# Designing a minibinder against phosphoenolpyruvate carboxykinase

The target is phosphoenolpyruvate carboxykinase from Pseudomonadota, possibly just one domain of it.

Target sequence: MKIYSSDKSELMQVSAIERDGNDLVIKGKVFGTMPMSARLKPQEARAALKLLSPRLILFLLTLPFRKG

Starting binder: SEEEEVFEVVLIGIIGIAVTLTFGRQGRSRFAIRVAREFIEILRDMARRSKSPEVRELATSLATIIDAIAEEIEEEEERQ

The two are predicted to dock like this:
Amino acid sequence: MKIYSSDKSELMQVSAIERDGNDLVIKGKVFGTMPMSARLKPQEARAALKLLSPRLILFLLTLPFRKG
Amino acid sequence: SEEEEVFEVVLIGIIGIAVTLTFGRQGRSRFAIRVAREFIEILRDMARRSKSPEVRELATSLATIIDAIAEEIEEEEERQ
């Protein structure tokens, strides 16, 4: 999976998304050449979710069952 | 489709948050801020292109979250 900047240069290439214990690990390359394992910890994910509105959270949770 | 747009926005948002935080934890504030700005711009562009109000709100909210993370990293750098 490749992610491109707005100027169409390569920002990141994602090679894997994995679980390590309770952490989410995203492996890939940043800026085209820098190997990286990005890590999202559960407490960080919870903090991010607090910034989403309850309405958005309900939308995301119900999406597979919606008909438009 | 709306489902595909949501998946893309969430995936980009999660990756942006994780990468920005990882650079921040490594003490690499300049990379953290640089990558955060790139993910914010991608998310804002996705919001502008979508016809779904929910997708637009989601992309904007995720961009705001990454911006807040970058601001915290920038403030930490200033204390040093």

All structures and binding outcomes here are computed predictions, not measurements.

## The target's strands

Q: Is the binder predicted to bind the target better with Ile15Met?

A: No, worse. In binder helix 1, Ile15 rests against target Ile3, Met12 and Ile26. Methionine reaches target Met1 but gives up Met12, suggesting that branched isoleucine fits this hydrophobic patch better than a flexible chain does.

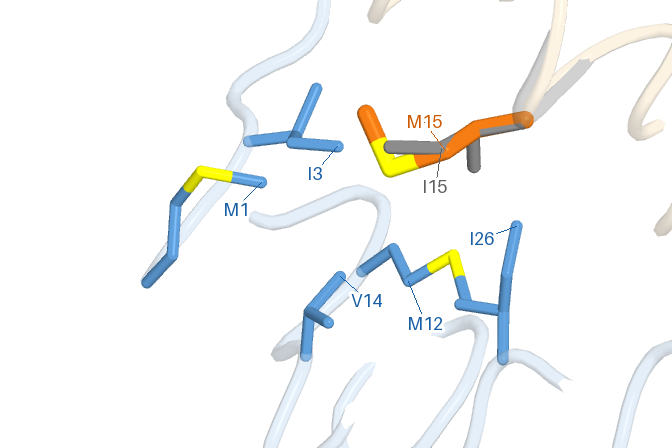
Ile15Met, with the old side chain gray, the new one orange, and target Met1, Ile3, Met12, Val14 and Ile26 blue. Each close-up shows one of several predicted models, with close polar atoms joined by dashes; the discussion ignores those that don't recur across predictions.

Q: Would Ala18Met likely compromise the binder's hold on the target?

A: Yes, it likely would. Ala18, in helix 1, touches target Ala38, while methionine also reaches target Leu24, Val25, Ile26, Arg39 and Leu40. Meanwhile, binder Glu2, Val19 and Glu57 lose contacts, so the added bulk may wedge the partners apart elsewhere.

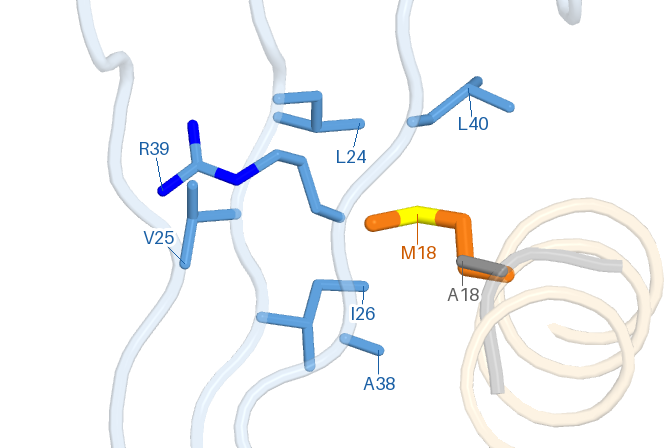
Ala18Met beside target Leu24, Ile26, Ala38 and Leu40.

Q: Does Phe39Tyr make the modelled association less stable?

A: No, stability is about the same. Either ring on binder helix 2 lies against target Ile3 and Leu11, and the hydroxyl finds no new partner. The starting design remains the running best.

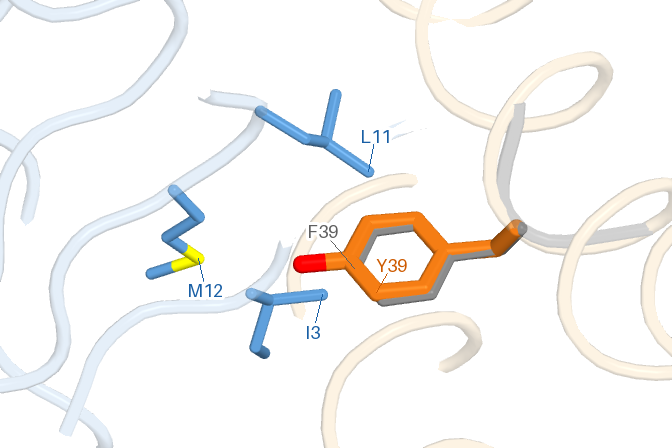
Phe39Tyr with target Ile3, Leu11 and Met12.

## The target's C-terminal region

Q: What happens to binding in the Glu3Pro design?

A: It likely goes up. Binder Glu3 leans on target Leu63, which proline only grazes, so the contacts do not explain the gain. Proline often suits the first turn of a helix and may steady helix 1. This design becomes the running best.

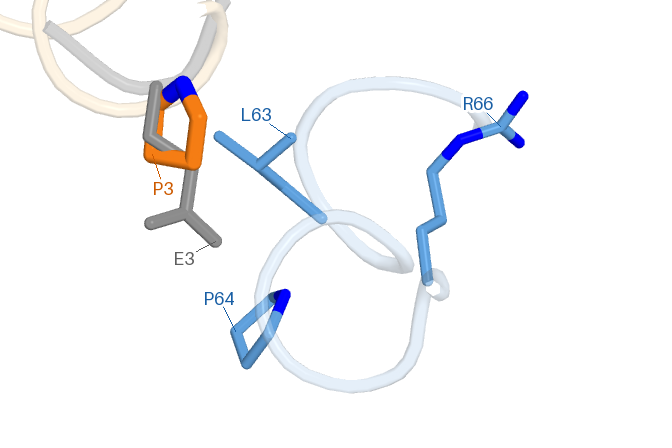
Glu3Pro near target Leu63, Pro64 and Arg66.

Q: Is binding expected to improve with Glu54Gly?

A: No, it stays about the same, and the edit is not kept. In binder helix 3, Glu54 sits against target Phe59, whereas glycine only brushes that ring and target Leu56. This side chain's packing seems to contribute little.

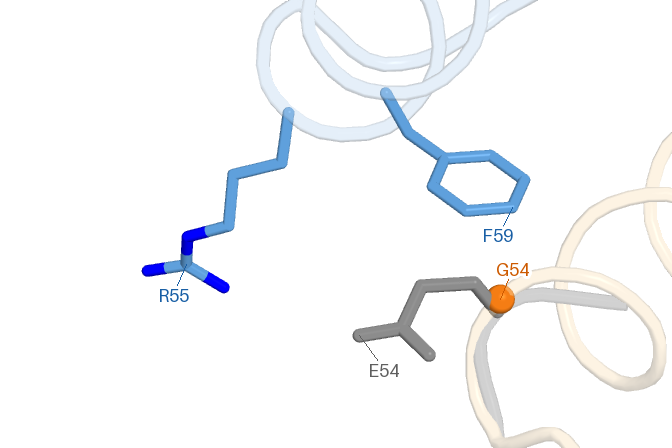
Glu54Gly beside target Arg55 and Phe59.

Q: Would Glu57Trp likely loosen the binder's hold?

A: Yes, probably. Glu57, in helix 3, hydrogen-bonds to target Ser53 and rests on target Leu56. Tryptophan loses the bond and hardly reaches Leu56, while binder Glu2, Val6 and Leu58 lose contacts along the same target helix. A bulky ring appears ill suited to this partly polar site.

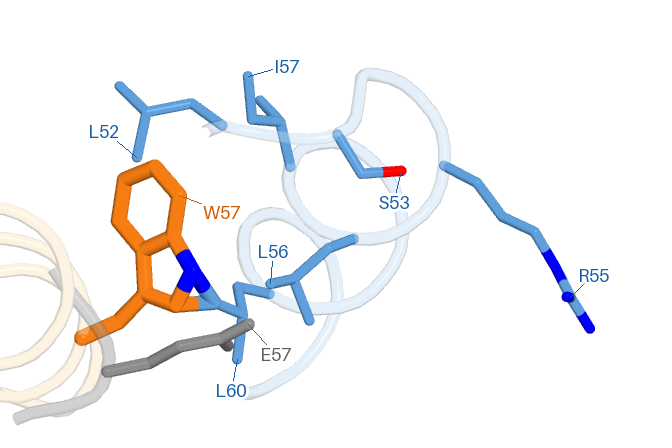
Glu57Trp with target Ser53, Arg55, Leu56 and their neighbours.

Q: Does Val9Ala make the predicted association less stable?

A: No, stability is about the same. Neither side chain at this helix 1 position keeps a lasting contact with the target, which probably explains the indifference. The running best retains Val9.

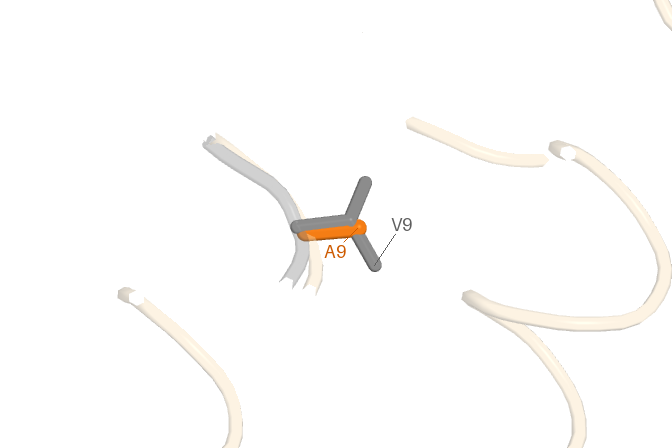
Val9Ala, with no target residue close enough to draw.

Q: What happens to binding with Glu2Ile?

A: It likely goes down. Glu2, at the start of binder helix 1, lies against target Phe59, while isoleucine only skims target Phe59 and Gly68. Binder Arg28 gains a contact with target Met34, apparently too little to compensate. A greasier residue need not pack better.

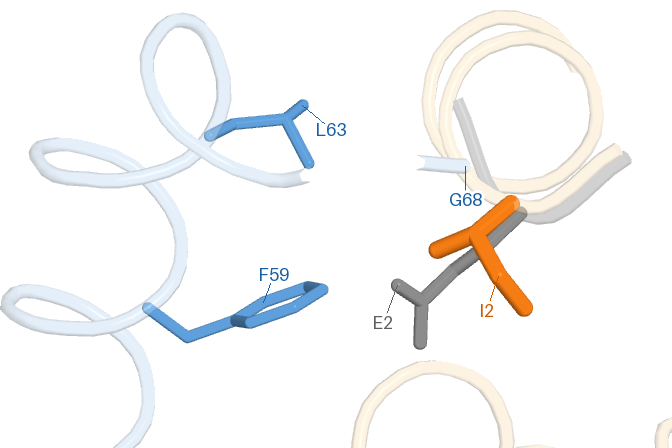
Glu2Ile near target Phe59, Leu63 and Gly68.

## The target's Phe31 loop and charged sites

Q: Is the binder predicted to bind better with Arg25Gly, Arg34Leu and Glu54His together?

A: No, far worse. Binder Arg25, in helix 1, hydrogen-bonds to the backbone of target Arg39 and forms a salt bridge with target Glu44, despite the nearby positive charge of target Lys41. Glycine loses both links. Binder Leu34 and His54 preserve the contacts with target Phe31 and Phe59, respectively. That makes Arg25Gly the leading suspect, although this design does not isolate it.

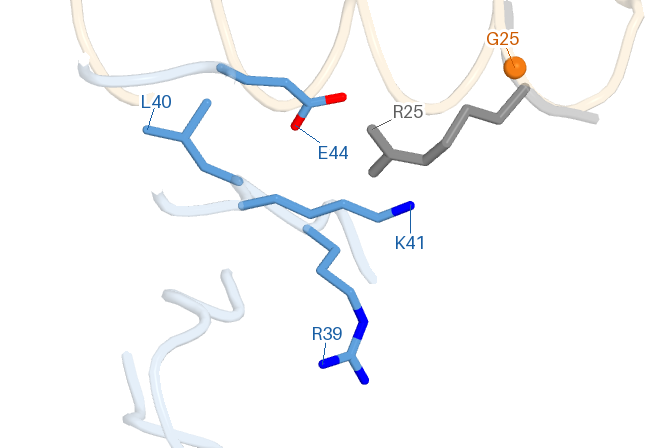
Arg25Gly with target Arg39, Leu40, Lys41 and Glu44.

Q: Would Val35Ala likely compromise the hold on the target?

A: Unlikely; the hold would probably tighten. Val35, in binder helix 2, presses on target Phe31. Alanine scarcely touches that ring, and binder Phe23 now packs against it. The smaller residue may leave room for the aromatic rings to meet. Val35Ala joins Glu3Pro in the running best.

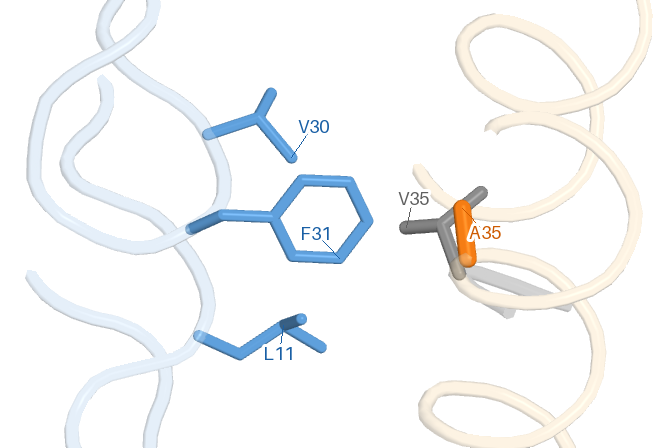
Val35Ala beside target Leu11, Val30 and Phe31.

Q: Does Glu54Asp make the computed association less stable?

A: No, stability is about the same. Aspartate keeps glutamate's contact with target Phe59 and adds a salt bridge to target Arg55. Such pairs often yield little when water competes for the charges, which may apply here. The binder keeps Glu54.

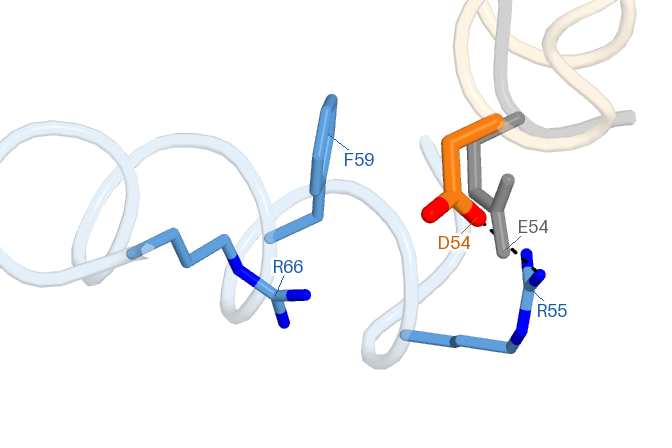
Glu54Asp with target Arg55, Phe59 and Arg66.

Q: What happens to binding in the Ala35Ser design?

A: It likely stays put. Serine, like alanine, only grazes target Phe31, suggesting that small size matters more here than polarity. Ala35 stays in the running best.

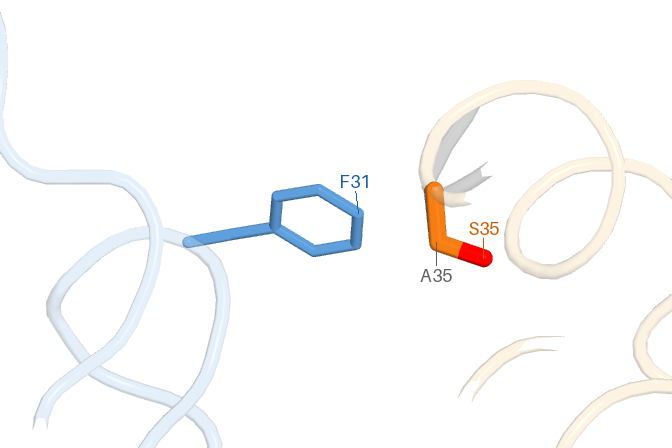
Ala35Ser next to target Phe31.

Q: Is binding predicted to improve with Ile15Ala, Arg25Glu and Glu57Lys together?

A: No, it is far worse. Binder Ala15 barely reaches the hydrophobic patch that isoleucine covers. Binder Glu25 loses arginine's backbone hydrogen bond and confronts target Glu44 with a like charge, while binder Lys57 forfeits a salt bridge to target Arg55. Each edit plausibly hurts, but their shares cannot be separated.

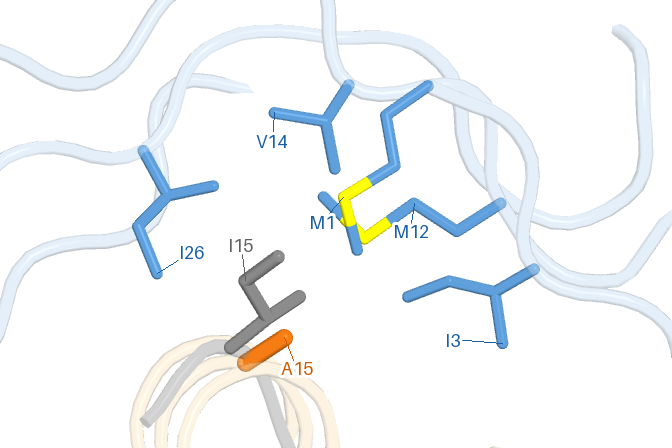
Ile15Ala among target Met1, Ile3, Met12, Val14 and Ile26.

## Along binder helices 1 and 2

Q: Would Glu38Ser likely weaken the binder's hold?

A: Unlikely; the hold probably stays the same. Glu38, in helix 2, hydrogen-bonds to target Ser5 and touches target Leu11. Serine retains only the latter contact, so the bond seems dispensable. The edit is not carried forward.

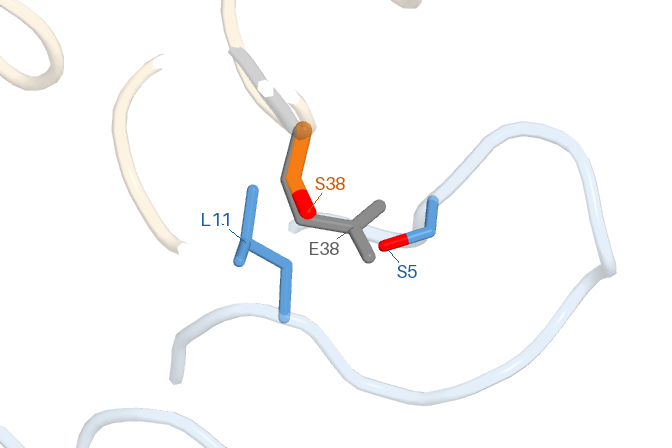
Glu38Ser beside target Ser5 and Leu11.

Q: Do Val6Ala, Ile17Met and Phe31Asp together make the predicted association less stable?

A: No, it becomes more stable. In binder helix 1, Ala6 keeps valine's contacts with target Phe59 and Leu63, and Met17 settles against target Ala48, which isoleucine only brushes. In helix 2, Asp31 largely gives up the old ring's packing against target Phe31 and Met34. Elsewhere, binder Ser1, Pro3 and Arg28 gain contacts with target Gly68, Lys67 and Met34, respectively. The binder may sit more snugly overall, but no single edit can take the credit. All three enter the running best.

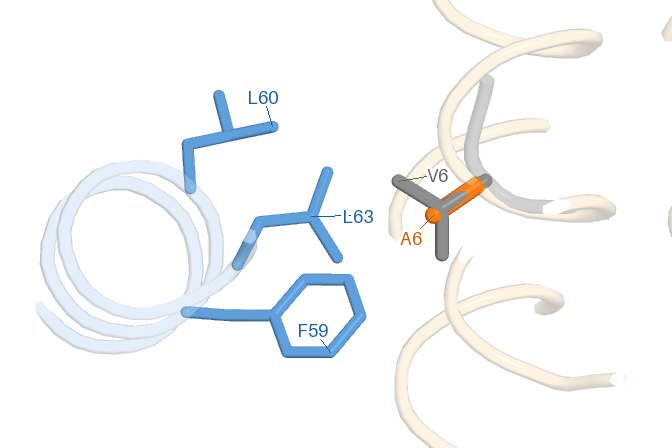
Val6Ala with target Phe59, Leu60 and Leu63.

Q: What happens to binding with Val19Glu?

A: It likely drops sharply. Val19, in binder helix 1, nestles among target Met12, Val30, Met36 and Ala38. Glutamate loses Val30 and puts a charge among the remaining nonpolar side chains, where shedding water is probably costly. The binder keeps Val19.

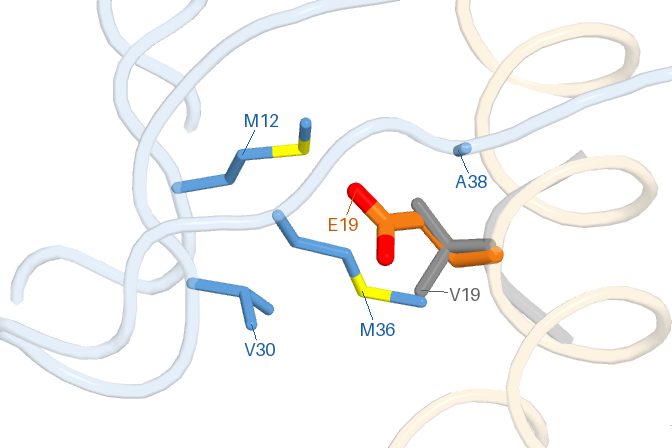
Val19Glu among target Met12, Val30, Met36 and Ala38.

## The whole interface

The best design carries Glu3Pro, Val6Ala, Ile17Met, Phe31Asp and Val35Ala. It is predicted to bind far better than the starting design, and its interface is modelled with confidence.

Final binder: SEPEEAFEVVLIGIIGMAVTLTFGRQGRSRDAIRAAREFIEILRDMARRSKSPEVRELATSLATIIDAIAEEIEEEEERQ

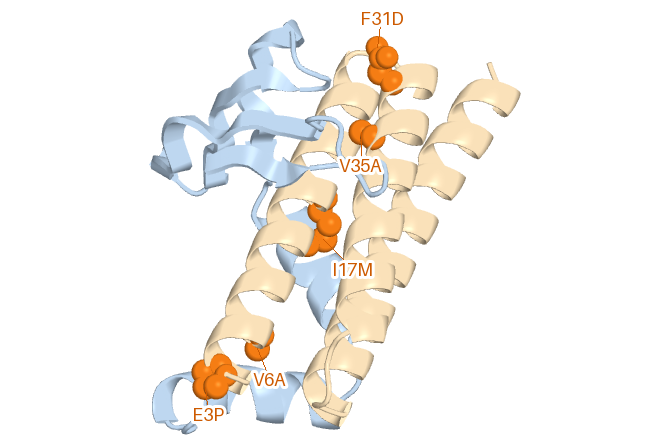
The final complex, with the target pale blue, the binder pale orange, and side chains that differ from the start as orange spheres.

The predictions favor a closely fitted hydrophobic face on binder helix 1 against the target's strands: branched Ile15, small Ala18 and nonpolar Val19. Binder Thr22 and Phe23 extend this face, though neither is tested by an edit. Around it, they favor binder Arg25 facing target Glu44 and the Arg39 backbone, an inference from combined edits, and binder Glu57 beside target Ser53 and Arg55.

They also favor glutamate at binder position 2, proline at 3, and a small residue at 35, next to target Phe31. Binder Ala6, Met17 and Asp31 are supported only as a set, while positions 9, 38, 39 and 54 tolerate the single edits tried. The changes to avoid, by these predictions, are a charge at binder position 19, a bulky replacement at 18 or 57, and the loss of Ile15 or Arg25.